# Fitting a minibinder to an RNA recognition motif

How can one small protein cover both an exposed sheet and a neighboring helix when each mixes oily side chains with polar ones? Burying hydrocarbon is favorable, but a polar group stripped of water needs a new partner. Our target is an RRM domain-containing protein from Pentapetalae, and our binder has 89 residues in four helices. Nothing here is measured: structures and binding effects are computational predictions.

The target: MFDADLAIDCLLQEQAEKPVDGGPCSTLFIANLGPNCTEDELKQALSQYPGFNMLILRAKSGMPVAFADFEEIEQANKVMEELQGSLLPSSDRGGMHIEYARSKMRKR

The starting binder, our first lead: SLEMKKRILDMASYNFAMGNRREQSEIAKEIFRLFKDEAKEIIKISKGNLKKWQAFRKEYPTNEARNRITFHKVMIKVLEMYLEAKANQ

Modelled complex:
């Protein structure tokens, strides 16, 4: 008899990859955006938070992503905690997925 | 319908990417139970999604992309093992 539950748990262990080592950053990467996501709806959600500085939306591939810059890491942390999984008006496949960006958006 | 299956599988991979290890295990098991009788079609859908997320990861190497890739690899393999086990009965 095929034991799918055991097979799945073994496969999950076998396929495990190391998490991306980004660490906390004051720039957030925002994904799982709807294909019609607008800069305005993102700004409306983000501008409520102190330290929101700047947003870049990259929407050209049908899988939009955004980068949101904050003045301080603790400000970005609060946004990540509160908006993780949140729906936008344009959301159609679940809410926003938020991670730390790999590097600060406006480095000198 | 095919569109319904694609939507369910996409939402499952999203929830998998958001979940901890126990939640990930539960999601994969639920999807297997839901779709084992349609294994060939789900394998085809997951292979397409795997290719899409591997391309996404090349540009955006995120934890979401990593987890979505893992989800589809696991679903493809367990459904292939299931089909092989059924064929040997």
């Amino acid at each position: 008899m095929f034991d799918a539950d055991l097979a799945i748990d073994c496969l999950l262990q076998e396929q495990a990859e190391k998490p991306v080592d980004g660490g906390p950053c004051s720039t957030l990467f925002i994904a799982n955006l709807g294909p019609n996501c607008t800069e305005d709806e993102l700004k409306q959600a983000l501008s409520q938070y102190p330290g929101f500085n700047m947003l870049i939306l990259r929407a050209k591939s049908g899988m939009p992503v955004a980068f949101a810059d904050f003045e301080e890491i603790e400000q970005a942390n609060k946004v990540m905690e509160e908006l993780q999984g949140s729906l936008l008006p344009s959301s159609d496949r679940g809410g926003m997925h938020i991670e730390y960006a790999r590097s600060k958006m406006r480095k000198r | 319908s095919l569109e319904m299956k694609k939507r369910i599988l996409d939402m499952a991979s999203y929830n998998f990417a958001m979940g901890n290890r126990r939640e990930q295990s539960e999601i994969a098991k639920e999807i297997f139970r839901l779709f084992k009788d349609e294994a060939k079609e789900i394998i085809k859908i997951s292979k397409g999604n795997l290719k899409k997320w591997q391309a996404f990861r090349k540009e955006y190497p995120t934890n979401e992309a990593r987890n979505r890739i893992t989800f589809h690899k696991v679903m493809i393999k367990v459904l292939e093992m299931y089909l092989e086990a059924k064929a040997n009965q």

## Design 1

We change phenylalanine 56 to leucine in helix 3 and arginine 66 to tyrosine in helix 4. Against this pair, the current lead has a large predicted binding advantage.

Leu56 leaves the target's Met63 and Val65 for its Lys60. Tyr66 hydrogen-bonds to target Arg102, but gives up arginine's contacts along target residues 17 to 19. Either loss could matter, and we keep neither substitution.

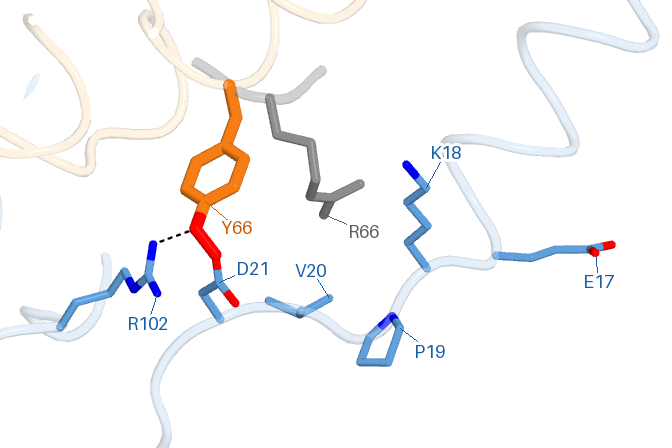
Arginine 66 (gray) to tyrosine (orange), with target residues in blue, including Glu17, Pro19 and Arg102. Only one of the repeated predictions is pictured each time, with dashes for its possible hydrogen bonds; a bond that most other predictions lack is treated as absent in the text.

## Design 2

Next come methionine 18 to glutamine in helix 1 and asparagine 63 to histidine in helix 4. For predicted binding, the pair is strongly detrimental.

Gln18 trades packing against target Gln84 and His97 for a hydrogen bond to the latter. His63 retains a backbone bond to target Glu99 but loses asparagine's hydrogen bond and packing with target Val20, perhaps because a ring fits poorly there.

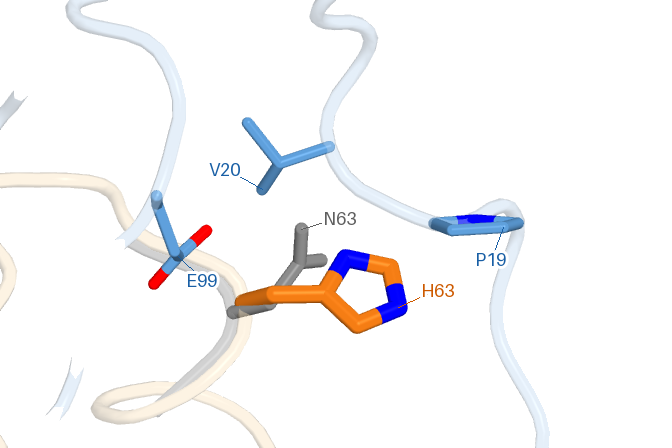
Asparagine 63 to histidine, beside target Pro19, Val20 and Glu99.

## Design 3

Once we change isoleucine 69 to valine in helix 4, affinity is expected to be lower.

Neither residue steadily touches the target, although binder Tyr14 loses its packing against target Gly95. Removing one carbon may loosen the binder internally.

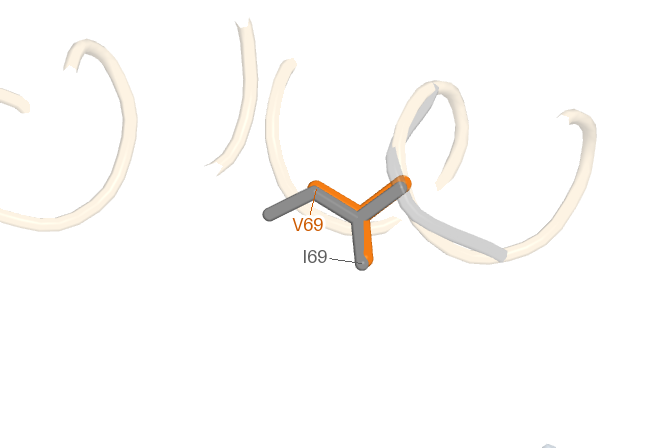
Isoleucine 69 to valine, with no target residue close enough to draw.

## Design 4

In helix 3, we change phenylalanine 56 to asparagine and arginine 57 to lysine. The binding prediction heavily favors the current lead.

Lys57 preserves the salt bridge to target Glu17, whereas the small, polar Asn56 abandons target Met63 and Val65. That makes position 56 the likelier cause, though the pair cannot establish it.

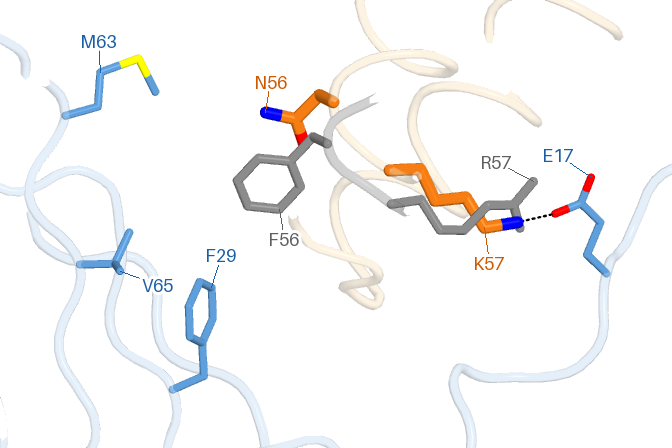
Phenylalanine 56 to asparagine and arginine 57 to lysine, with target Glu17, Phe29, Met63 and Val65.

## Design 5

Changing arginine 21 to tyrosine in helix 2 and tryptophan 53 to glutamate in helix 3 is very harmful to modelled binding.

Tyr21 still rests against target Leu12 but lacks arginine's hydrogen bond to the target's Asp9 backbone. Glu53 only grazes target Met63, and a carboxylate is plausibly a poor replacement for tryptophan's broad ring there.

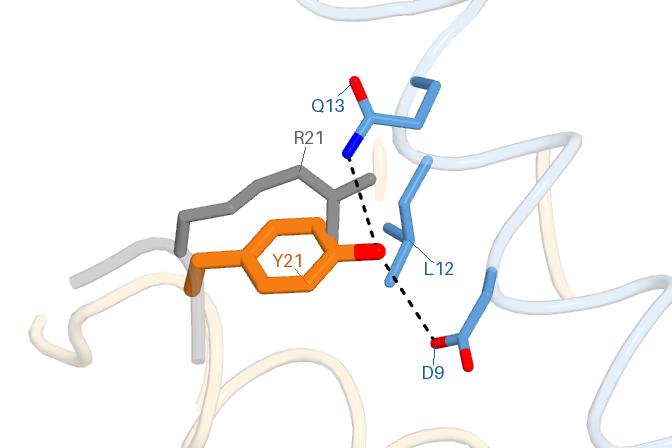
Arginine 21 to tyrosine, near target Asp9, Leu12 and Gln13.

## Design 6

With serine 46 changed to leucine in helix 3, predicted affinity is much lower.

Neither side chain makes a lasting target contact. Elsewhere, binder Phe32 loses target Ile8 while other contacts form, so the interface offers no clear explanation.

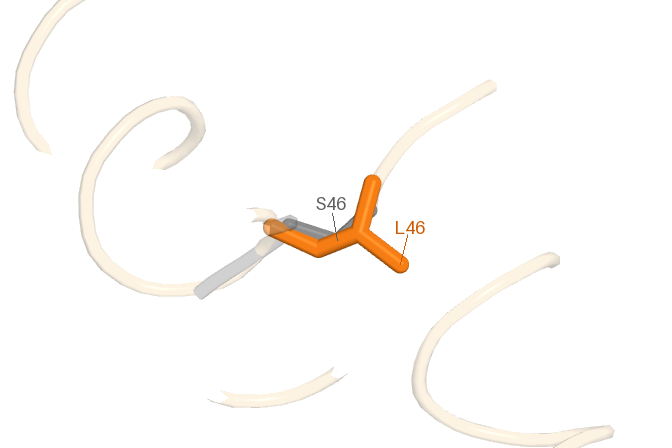
Serine 46 to leucine, with no target residue in drawing range.

## Design 7

Now we compare phenylalanine 56 to isoleucine, alone, with the current lead. The computed advantage goes to the lead by a wide margin.

Ile56 keeps target Met63 but misses Val65 on the sheet, and binder Arg7 and Met11 lose contacts with the target loop spanning Asp92 to Gly94. Being hydrophobic seems insufficient; the flat ring's reach probably matters.

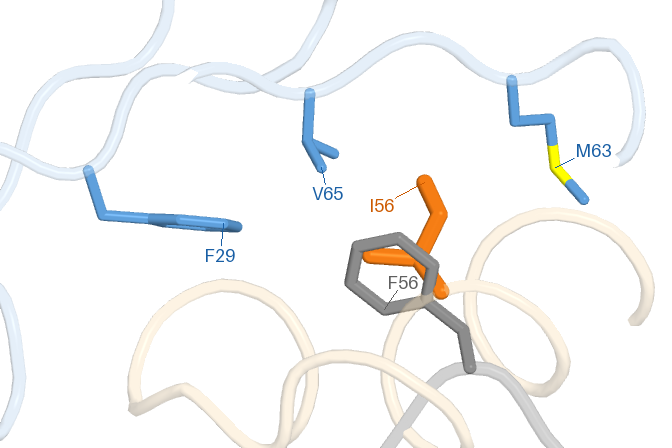
Phenylalanine 56 to isoleucine, with target Phe29, Met63 and Val65.

## Design 8

We change leucine 34 to lysine in helix 2 and glutamate 80 to glutamine in helix 4. For predicted binding, this is beneficial, and the design becomes the current lead.

Neither position holds a target contact before or after, but binder Arg7 gains a salt bridge to target Asp92. Both substitutions make the binder more positive, which may suit the target's acidic groups. We cannot divide the credit.

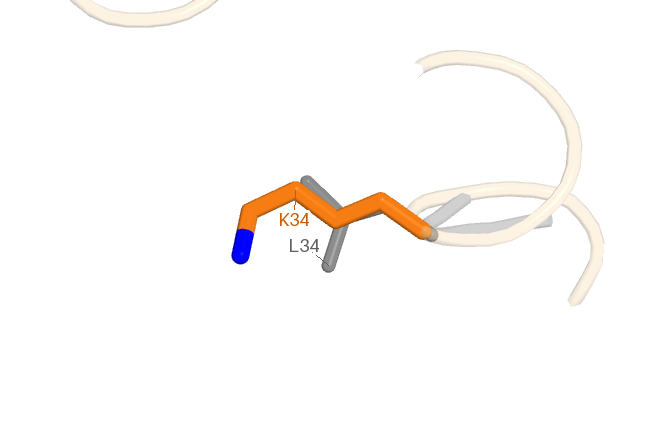
Leucine 34 to lysine, with no target residue near enough to show.

## Design 9

Once we change tyrosine 60 to arginine, in the loop before helix 4, expected affinity falls sharply.

Tyr60 lies across the target's Phe29, Val65 and Phe67. Arg60 finds no stable partner, and the binder shifts on the target. This hydrophobic patch apparently suits a ring much better than a flexible, charged chain.

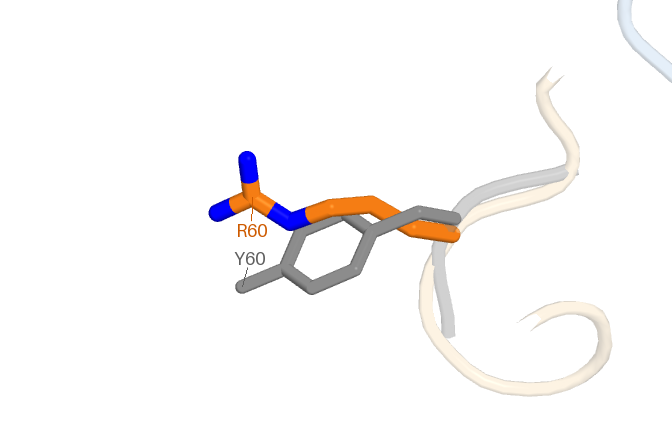
Tyrosine 60 to arginine, with the old binder laid onto the new pose and no target residue close enough to draw.

## Design 10

We set glutamate 64 to tyrosine, in helix 4, against the current lead. Predicted binding favors the variant, which takes over as lead.

Tyr64 keeps the packing against target His97 and the backbone bond to target Glu99. It also reaches the target's Ala31 and Asn32, hydrogen-bonding to the latter. A ring with a polar tip seems well matched to this mixed surface.

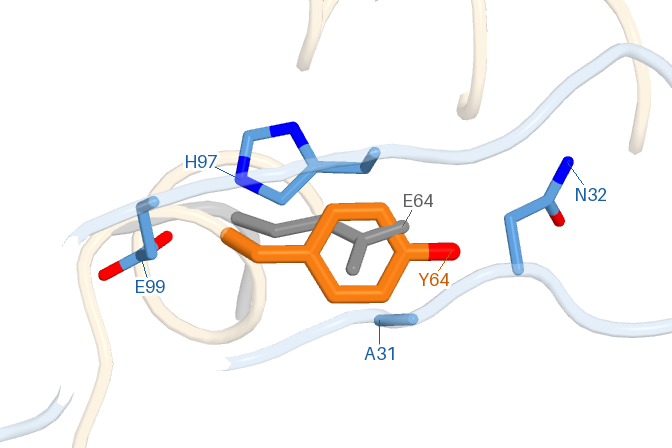
Glutamate 64 to tyrosine, among target Ala31, Asn32, His97 and Glu99.

## Design 11

Changing phenylalanine 16 to alanine in helix 1 and phenylalanine 56 to tyrosine in helix 3 is severely detrimental to computed binding.

Ala16 no longer reaches target Leu12. Tyr56 retains target Met63 and Val65 but loses target Phe29, which Phe56 touches in the current lead. The missing ring, the added hydroxyl or both could be responsible.

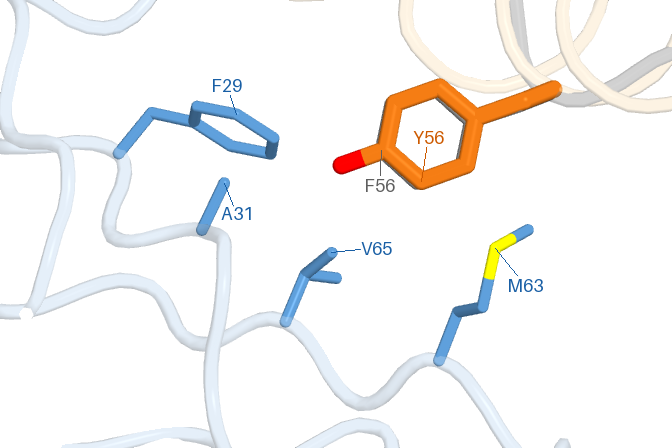
Phenylalanine 56 to tyrosine, with target Phe29, Ala31, Met63 and Val65.

## Design 12

With phenylalanine 32 changed to tyrosine in helix 2, predicted affinity is essentially unchanged, so the lead stays.

Both rings cover target Phe2 and Ala4, and tyrosine adds target Ile8. The shared ring probably does the useful work.

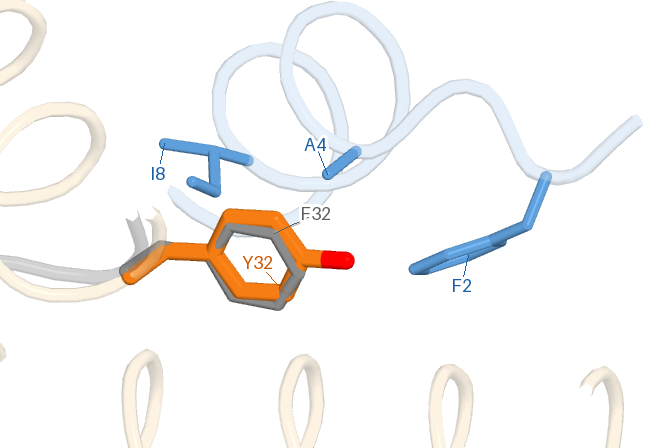
Phenylalanine 32 to tyrosine, beside target Phe2, Ala4 and Ile8.

## Design 13

Methionine 81 to phenylalanine, in helix 4, versus the current lead is a predicted tie, and we keep methionine.

Phe81 maintains contact with target Phe2 and adds target Leu11, while binder Tyr64 loses packing against target Asn32. Either hydrophobic side chain appears adequate.

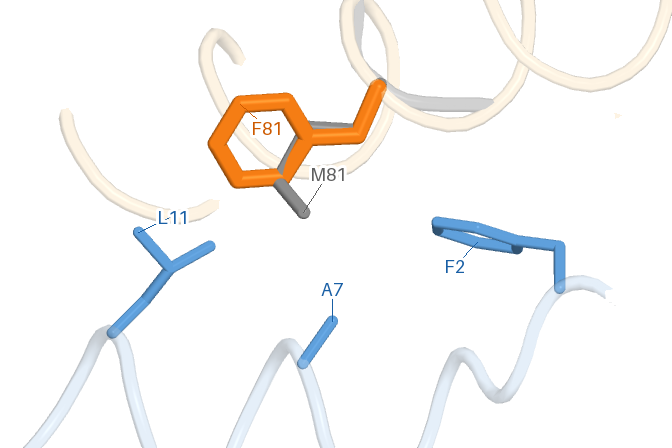
Methionine 81 to phenylalanine, near target Phe2, Ala7 and Leu11.

## Design 14

For modelled binding, valine 74 to isoleucine in helix 4 is neutral, and valine stays.

Both sit against the target's Leu11 and Leu12, with isoleucine exchanging target Gln15 for Ile8. The extra carbon seems merely to redistribute the packing.

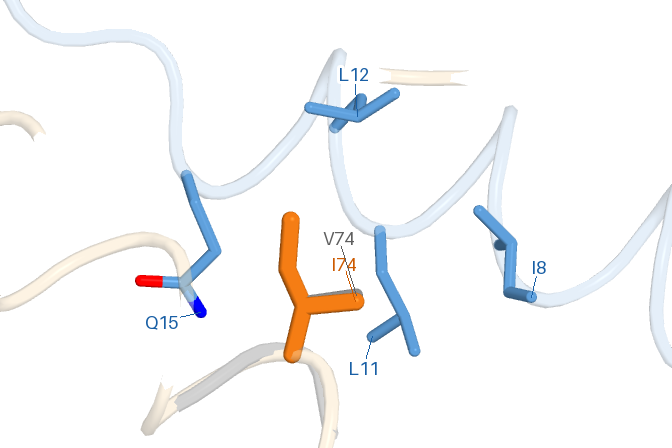
Valine 74 to isoleucine, with target Ile8, Leu11, Leu12 and Gln15.

## Design 15

Once we change methionine 18 to glutamine in helix 1 and lysine 52 to glutamine in helix 3, expected affinity is about the same. We keep neither.

Gln18 hydrogen-bonds to target Gln84 and His97, perhaps offsetting lost methionine packing, while Gln52 largely withdraws from target Met63. Since Gln18 is tolerated here, His63 becomes the likelier culprit in design 2, although the backgrounds differ.

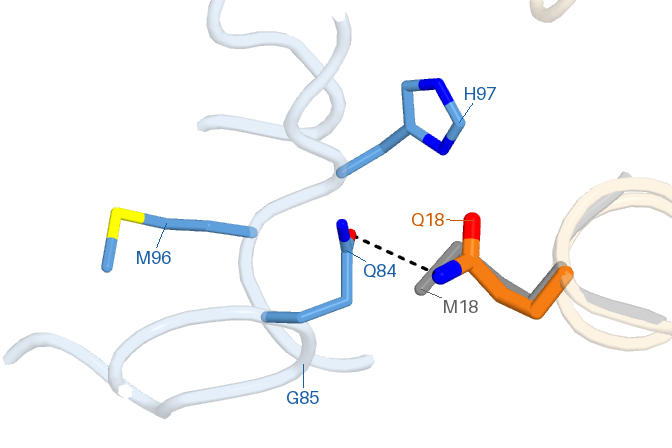
Methionine 18 to glutamine, beside target Gln84, Gly85, Met96 and His97.

## Design 16

Arginine 7 to glutamate, in helix 1, ties with the current lead in predicted binding, and arginine remains.

Arg7 forms a salt bridge with target Asp92 but sits near the like charge of target Arg93. Glu7 pairs with that arginine instead, so this loop apparently accommodates either charge.

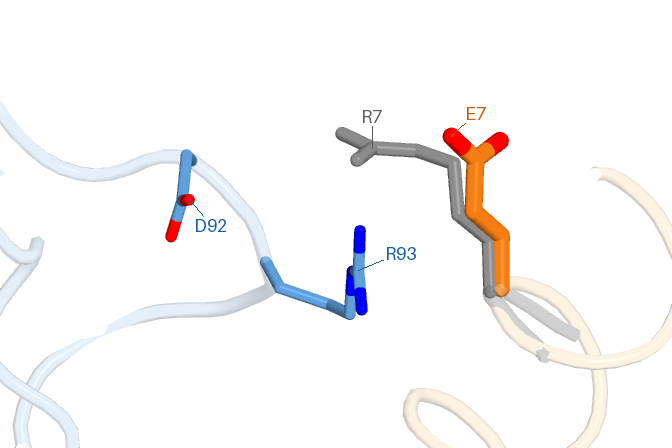
Arginine 7 to glutamate, with target Asp92 and Arg93.

## What this target wants

The best overall is design 10, carrying leucine 34 to lysine, glutamate 80 to glutamine and glutamate 64 to tyrosine. Its interface is confidently modelled, and its predicted binding is far better than the starting binder's.

Its sequence: SLEMKKRILDMASYNFAMGNRREQSEIAKEIFRKFKDEAKEIIKISKGNLKKWQAFRKEYPTNYARNRITFHKVMIKVLQMYLEAKANQ

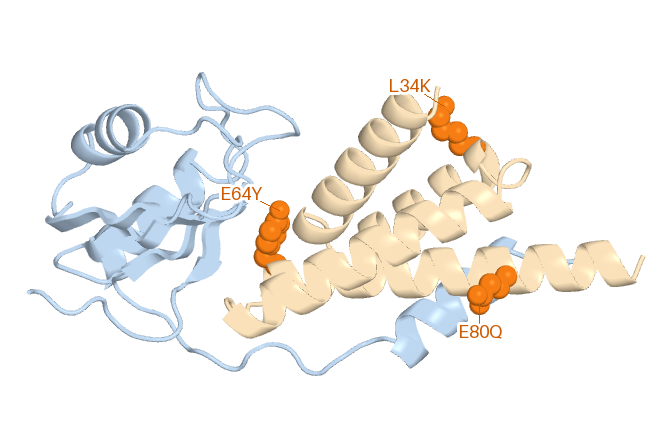
The final complex, with the target pale blue, the binder pale orange and the side chains that differ from the start as orange spheres.

The predictions favor aromatic binder residues over the target's sheet: Phe56 and Tyr60 on the hydrophobic patch around target Phe29 and Val65, and Tyr64 where packing and hydrogen bonding meet. They also favor binder Lys34 and Gln80 together, outside the interface. Paired substitutions suggest, less firmly, preserving the binder's bulky Phe16 and Trp53 and its polar Arg21, Asn63 and Arg66.

There is more freedom along the target's helix, where binder positions 32, 74 and 81 accept similar packing side chains, and at binder position 7, which takes either charge. The predictions argue against aliphatic or small polar residues at binder position 56 and arginine at 60. They also favor keeping binder Ser46 and Ile69: a position without target contacts is not necessarily free to change.